# Side-chain replacements in a minibinder against a cupin

The starting design was a helical minibinder of 82 residues, modelled with its first and third helices against a cupin from Candidatus Daviesbacteria.

Target sequence: MKYSSLKDIVETGVSHNPEIKKKVLIANGQVPHLTQLAKTILAAGQVAGSHIHQDMYEIFLAENGTGEIIVNDNKYSLIPGACVTIDPGEKHEITNTGKNDLVLTIIGMNLHG

Starting binder sequence: SAEILQELADQMNDAVLRWNADIQDGADPRRAYRRFLRIARRVIRGVKRAIREGIDVRRARRLLRIHRRMVRQVLAVFKRLQ

Predicted structure:
């Protein structure tokens, strides 16, 4: 059994974008098949740049704010309750298009487990 | 060059992730904090050296501020666990 609370999680930067804050609740290797469970906060106008993962799925659940995600070349809305699954090999980029923080829950899943 | 700063950023992120995992697993907070601080000081010295050597100074100064914030946050959690 493991316990943690967001208030006690020290944030890291997002890879190649250290200004974007991420709190990793469950890191890779802590729970089988899960590469991460994390909270990411994008301030107004922030962009989490283009990303490709060849060996995992990523799931983004929008908790608060307003944003957009580009998957390959298609644009999708990120408003509270929006859920986007990114397949392995799909390029994606997230932008906070609103005036408030865009808050996302991120789940990563191993392709090979 | 730019790759050395990325490596230092990754090392600090890994140190913070390890701290979070140690606390989640119920490790002794004093031991976990000493281990974190040893790594964090080494990383910060590396970033400061990059600044002295003129390696991507704007990015290095920004990274130094981010790293100092991370150290303050770890310390704040450590103090709450005492």
């Amino acid at each position: 059994m493991k316990y943690s609370s967001l208030k006690d999680i020290v944030e890291t930067g997002v890879s190649h974008n250290p200004e974007i804050k991420k709190k990793v609740l469950i890191a890779n290797g802590q729970v089988p098949h899960l590469t991460q469970l994390a909270k990411t906060i994008l301030a107004a106008g922030q962009v989490a740049g283009s990303h490709i993962h060849q060996d995992m799925y990523e799931i983004f659940l929008a908790e608060n704010g307003t944003g957009e995600i580009i998957v390959n070349d298609n644009k999708y809305s990120l408003i509270p309750g929006a859920c986007v699954t990114i397949d392995p090999g799909e390029k994606h980029e997230i932008t906070n298009t609103g005036k408030n923080d865009l808050v996302l829950t991120i789940i990563g899943m191993n392709l090979h487990g | 060059s730019a790759e050395i700063l990325q490596e230092l950023a990754d090392q600090m992120n890994d140190a913070v992730l390890r701290w979070n995992a140690d606390i989640q697993d119920g490790a002794d907070p004093r031991r976990a904090y000493r281990r974190f601080l040893r790594i964090a000081r080494r990383v910060i010295r590396g970033v400061k050296r990059a600044i002295r050597e003129g390696i991507d100074v704007r990015r290095a100064r920004r990274l130094l501020r981010i790293h100092r914030r991370m150290v303050r946050q770890v310390l704040a959690v450590f103090k709450r666990l005492q």

Both helices lay along the target's Val10 and Thr12. From helix 1, the binder's Asn13, Asn20 and Gln24 hydrogen-bonded to the target's backbone, while helix 3 carried arginines that paired with the target's Asp8 and Glu19.

Every structure and binding effect described here was computed, not measured. Each design was built on, and compared with, the best one so far, called the template.

## Design 1: R69E

R69E reversed the charge of the binder's Arg69, on helix 3, which only grazed the target's Glu11 and Lys21. In terms of predicted binding, it was neither a gain nor a loss relative to the template. The glutamate made no lasting contact, suggesting that this position was too peripheral for its charge to matter.

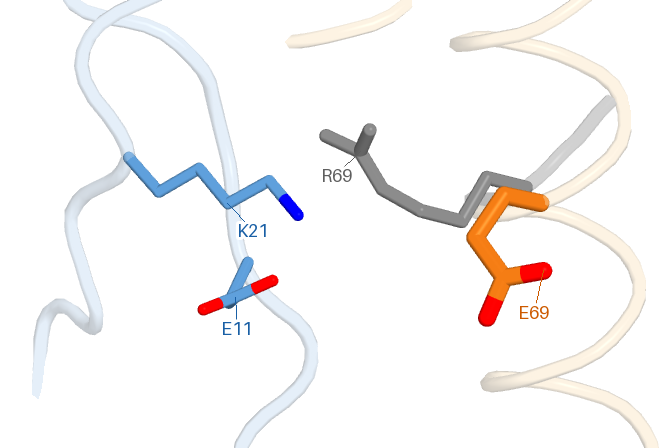
R69E beside the target's Glu11 and Lys21, with the old side chain gray, the new one orange and target residues blue. Throughout, dashed lines are the polar contacts of just the one model drawn; the text goes by what most predictions agree on, which may be fewer bonds.

## Design 2: I66V

I66V shortened the binder's Ile66, which rested against the target's Pro18 from helix 3. The computed consequence was that binding held. Valine still reached the proline ring, so the missing methyl group seemed dispensable. Elsewhere, the binder's Gln6 stopped nestling against the target's His16.

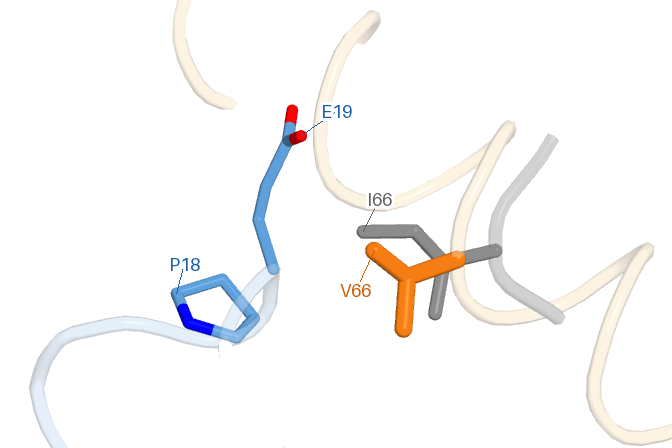
I66V with the target's Pro18 and Glu19.

## Design 3: I66L

I66L moved the branch point of the same side chain, the binder's nonpolar contact with the target's Pro18. When the binder carried it, predicted affinity held steady. Leucine also lay against Pro18, which apparently accepted aliphatic partners of several shapes.

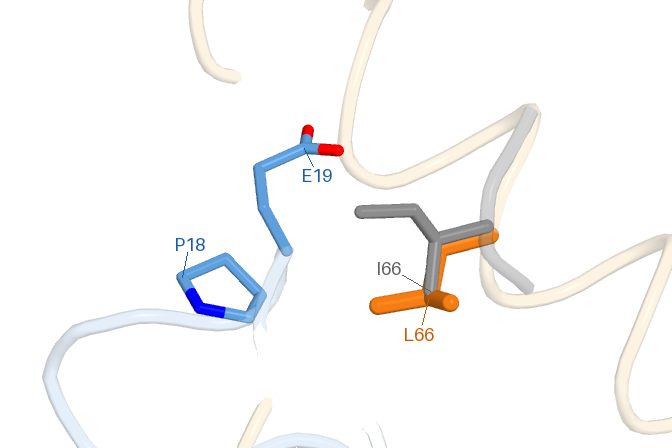
I66L with the target's Pro18 and Glu19.

## Design 4: H67F

H67F put a nonpolar ring in place of the binder's His67, a helix 3 residue with no stable target contact. Modelled engagement of the target persisted unchanged. Phenylalanine found no partner either, so its hydrophobicity probably had nothing to act on. The binder's Gln6 again eased away from the target's His16.

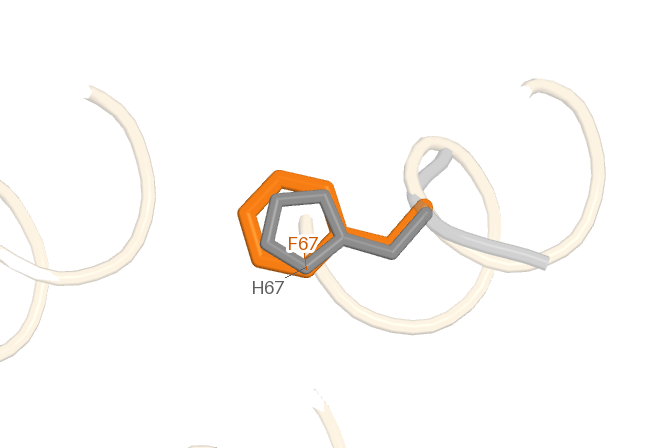
H67F, with no target residue near enough to be drawn.

## Design 5: R62H

The binder's Arg62, on helix 3, lay against the target's Glu19 and formed a salt bridge with it. With R62H introduced, computed affinity stayed level. Histidine hydrogen-bonded to Glu19 instead, suggesting that a full positive charge was unnecessary here.

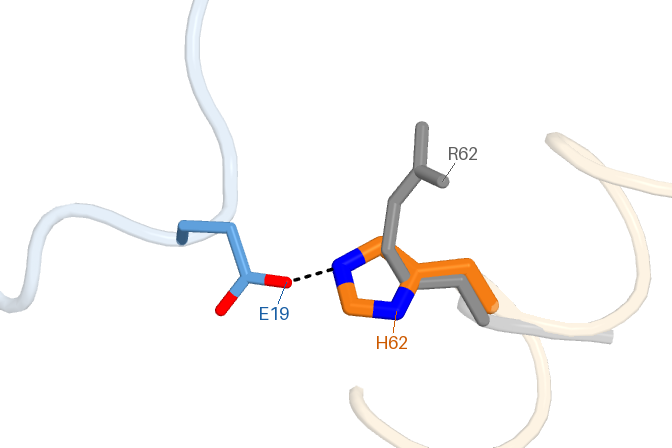
R62H with the target's Glu19.

## Design 6: Q73R

Q73R placed a positive charge on helix 3, where the binder's Gln73 touched the target's Val10. For the modelled complex, this was an affinity-neutral change. Arginine kept the Val10 contact and added a salt bridge to the target's Glu11. An ion pair can cost as much in shed water as it returns, which may explain the lack of benefit.

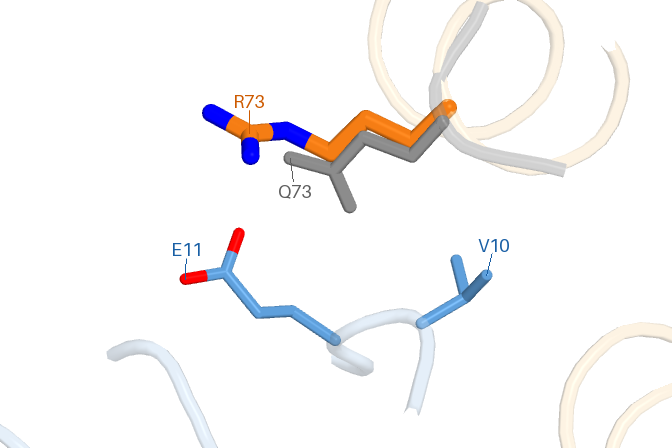
Q73R with the target's Val10 and Glu11.

## Design 7: N20I

N20I replaced the binder's Asn20, on helix 1, which fitted against the target's Ile9 and Val10 and hydrogen-bonded to the Val10 backbone. In terms of predicted binding, it was a step backward from the template. The complex could not be modelled reliably, leaving the new contacts unknown. Isoleucine cannot hydrogen-bond through its side chain, so it may have left the target's backbone without a partner.

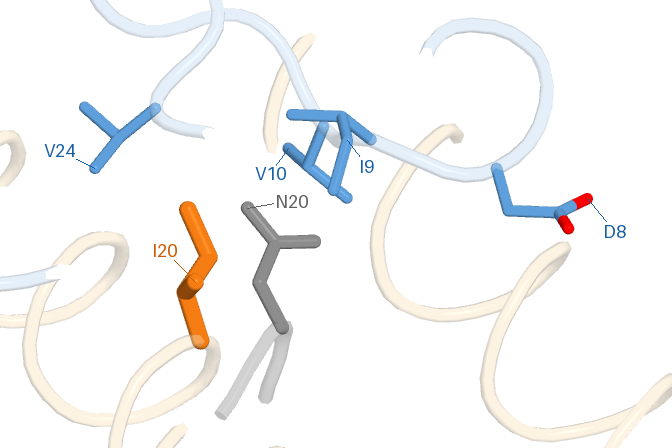
N20I with the target's Asp8, Ile9, Val10 and Val24.

## Design 8: N20V

N20V tried a smaller nonpolar residue in place of the binder's Asn20 and its bond to the target's Val10 backbone. Here the computed consequence was that binding worsened sharply. Again no trustworthy arrangement emerged. Since the smaller residue fared even worse, excess bulk was an unlikely cause. Both replacements lacked the amide, and both branched close to the backbone, which may also have fitted poorly.

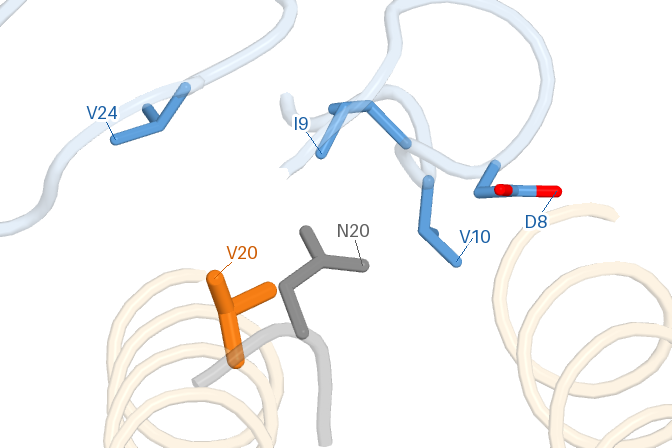
N20V with the target's Asp8, Ile9, Val10 and Val24.

## Design 9: R62F

R62F exchanged the binder's Arg62, the salt-bridge partner of the target's Glu19, for an aromatic residue. With the binder carrying it, affinity was expected to remain about the same. The ring settled against the target's Pro18 and Glu19. Either that contact compensated, or the salt bridge had contributed little.

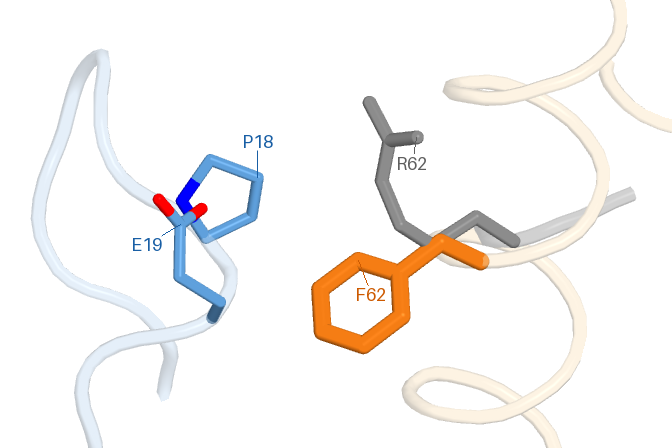
R62F with the target's Pro18 and Glu19.

## Design 10: M70R

M70R replaced the binder's Met70, on helix 3, which leaned on the target's Thr12. Modelled engagement of the target intensified. Arginine kept the Thr12 contact, lay along the target's Glu11, formed a salt bridge with it and hydrogen-bonded to its backbone.

The long stem probably stood in for methionine while the charged tip added polar bonds. A bridge to Glu11 from binder position 73 had brought no gain, so placement and the backbone bond may have mattered more than charge alone. This design became the template.

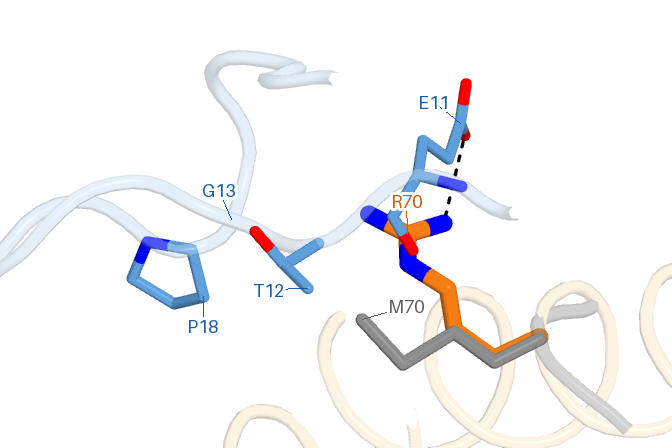
M70R with the target's Glu11, Thr12, Gly13 and Pro18.

## Design 11: V16I

The binder's Val16, on helix 1, sat against the target's Val10 and Thr12. With V16I introduced, predicted affinity rose. Isoleucine touched the same residues, and its extra methyl group plausibly filled the space more snugly.

Nearby bonds shifted too. The binder's Arg70 traded its hydrogen bond to the target's Glu11 backbone for one to the Pro18 backbone, and the binder's Gln73 took up the Glu11 backbone. The template now carried M70R/V16I.

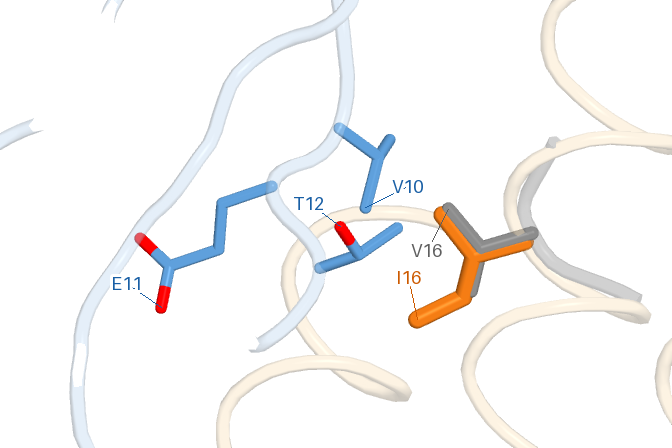
V16I with the target's Val10, Glu11 and Thr12.

## Design 12: V57P

V57P introduced proline at the binder's Val57, early in helix 3 and without a regular target partner. For the modelled complex, the change was affinity-neutral. Proline made no lasting contact either. It often disrupts helices but is tolerated near their beginnings, which may have applied here.

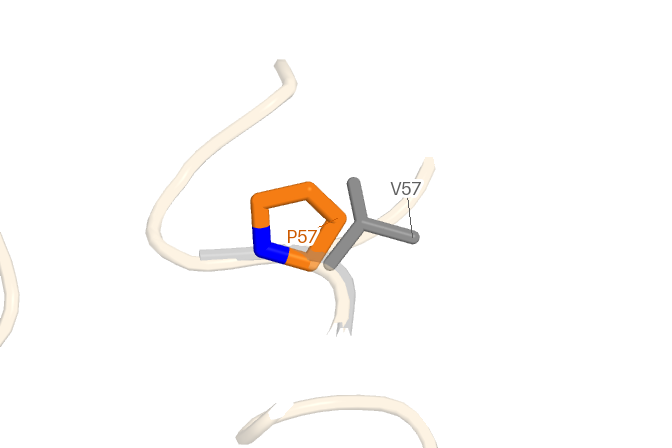
V57P, with no target residue close enough to appear.

## Design 13: D25N

D25N removed the charge from the binder's Asp25, on helix 1, which formed a salt bridge with the target's Lys2. In terms of computed binding, it neither gained nor lost ground. Asparagine did not hold on to the lysine, suggesting that this pairing near the target's N-terminus was worth little.

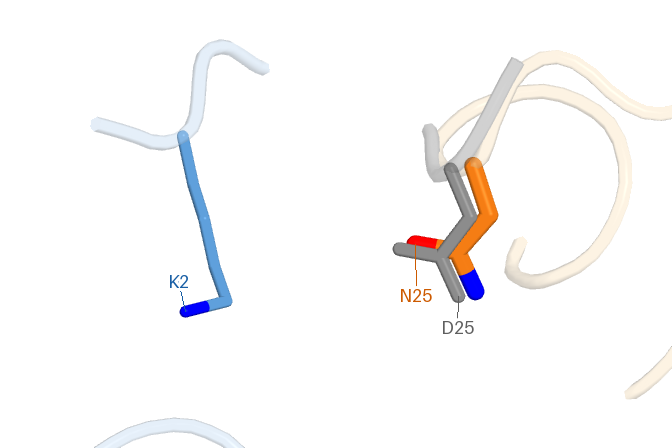
D25N with the target's Lys2.

## Design 14: D25A

D25A cut the binder's Asp25, the partner of the target's Lys2, back to a methyl group. The prediction was that binding held. Alanine had no persistent target contact, reinforcing the inference that neither charge nor polarity was needed here.

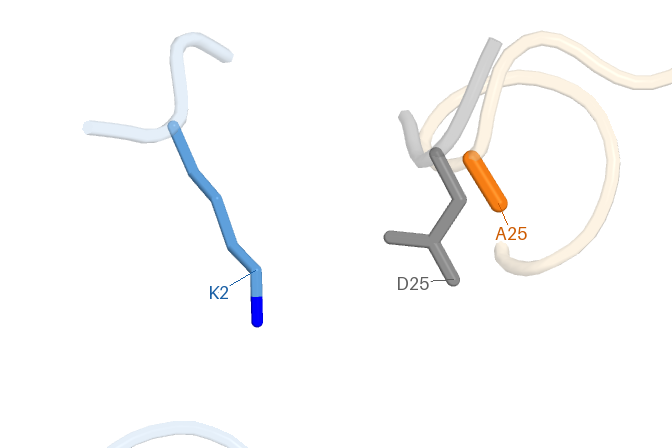
D25A with the target's Lys2.

## Design 15: R62T

R62T put a short polar residue at the binder's Arg62, still paired with the target's Glu19 in this template. When the binder carried it, computed affinity held steady. Threonine lost touch with the target, while the binder's Gln6 and Trp19 gained contacts with the target's His16 and Val10, respectively. The salt bridge again appeared dispensable.

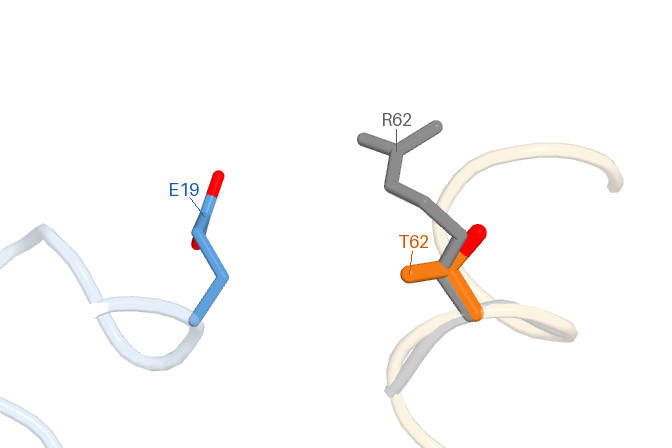
R62T with the target's Glu19.

## Design 16: Q6S

Q6S shortened the binder's Gln6, on helix 1, which by now only brushed the target's His16 and Pro18. Predicted engagement of the target persisted unchanged. Serine made no stable contact. The His16 contact had come and gone in earlier designs without evident effect, so there was probably little to lose.

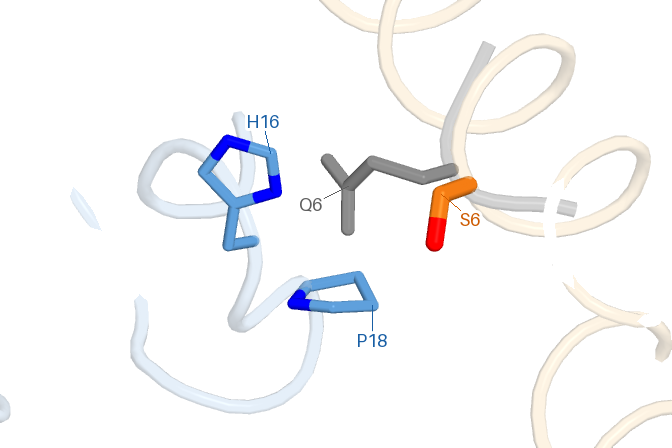
Q6S with the target's His16 and Pro18.

## Design 17: I66E

In this template the binder's Ile66 lay against the target's Glu19. With I66E introduced, predicted affinity fell steeply. The new carboxylate sat near the target's Glu11, and repulsion between them was a likely cause, given that uncharged valine and leucine had been tolerated on the starting design.

The disturbance spread. The binder's Ala9 and Asn13 no longer fitted against the target's Pro18 and Gly13, respectively, and the binder's Gln73 lost its bond to the Glu11 backbone. The binder's Gln6 gained contacts with the target's Ser15 and His16, evidently too little to compensate.

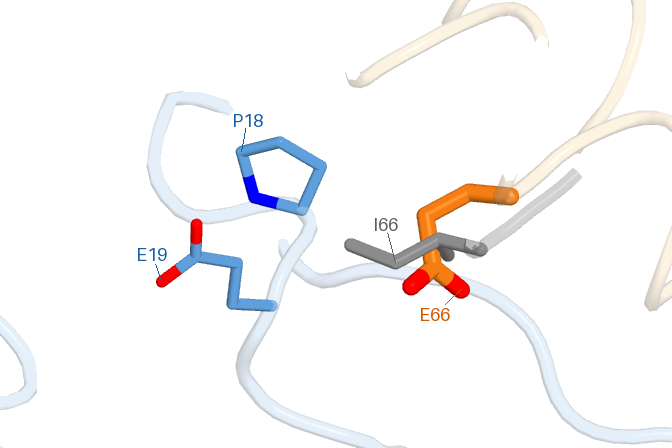
I66E with the target's Pro18 and Glu19.

## Design 18: R62L

R62L substituted an aliphatic residue for the binder's Arg62 and its salt bridge to the target's Glu19. In the modelled complex, this was an affinity-neutral change. Leucine made no lasting target contact, and the binder's Gln6 returned to the target's His16. With four dissimilar replacements tolerated, position 62 seemed to contribute little.

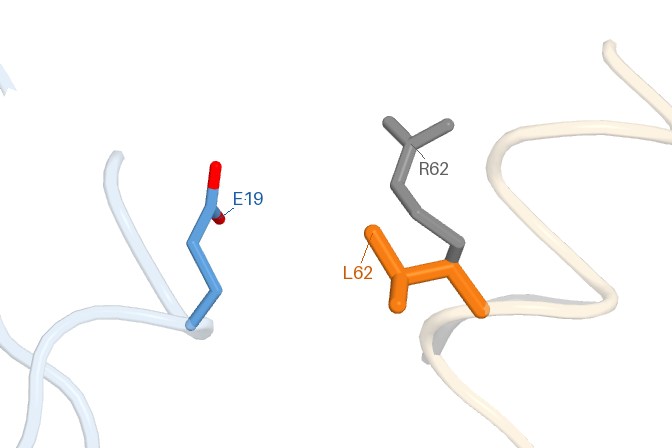
R62L with the target's Glu19.

## Design 19: Q73D

Q73D placed a short acid at the binder's Gln73, which now touched the target's Val10 and Glu11 and hydrogen-bonded to both the backbone and side chain of Glu11. In terms of predicted binding, it was on a par with the template. Aspartate kept only the Val10 contact, while the binder's Gln6 met the target's His16. The contacts did not explain why losing those bonds cost so little, though every residue tried here preserved the contact with Val10.

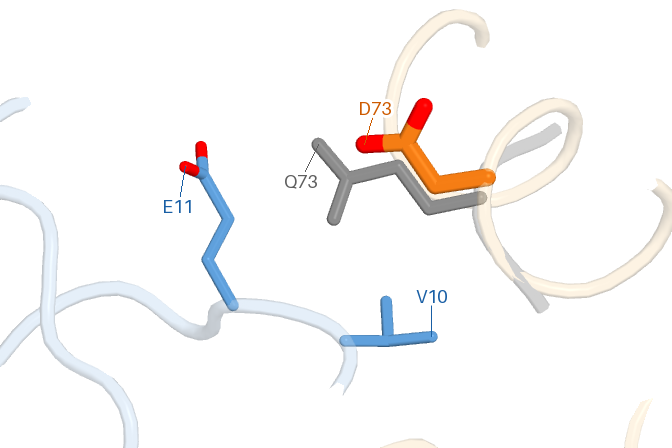
Q73D with the target's Val10 and Glu11.

## The final design and the target's preferences

The best design overall was design 11, carrying M70R/V16I. Its interface was modelled with confidence, and its predicted binding was far better than that of the starting design.

Final binder sequence: SAEILQELADQMNDAILRWNADIQDGADPRRAYRRFLRIARRVIRGVKRAIREGIDVRRARRLLRIHRRRVRQVLAVFKRLQ

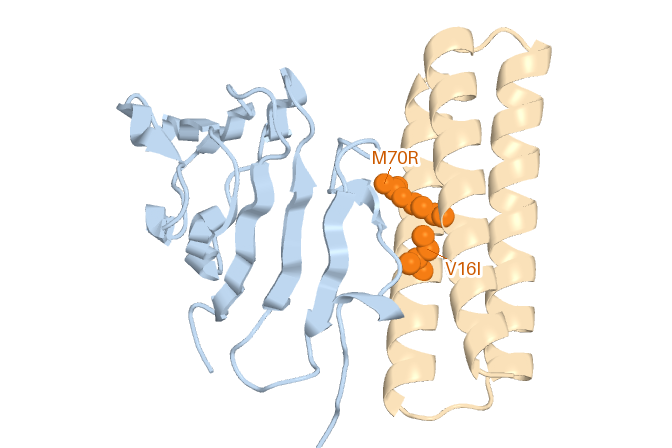
The whole final complex, with the target pale blue, the binder pale orange and the side chains changed by M70R/V16I as orange spheres.

The predictions favored a binder that gripped the target from Ile9 to Gly13, combining close nonpolar contact with hydrogen bonds to the backbone. Three binder positions stood out. Position 20 did best with asparagine, whose amide bonded to the target's Val10 backbone. Position 16 preferred isoleucine to valine against the target's Val10 and Thr12. Position 70 preferred arginine, long enough to lie across the target's Thr12 and pair with Glu11. The binder's Asn13, Leu17 and Val74 also touched this stretch but were never varied.

Binder position 66 accepted each aliphatic residue tried, and position 73 tolerated either charge. Positions 6, 25, 57, 62, 67 and 69 were indifferent to the replacements tested, even where a salt bridge was lost. What the predictions advised against was a branched nonpolar residue at binder position 20, and an acid at position 66, where it approached the target's Glu11.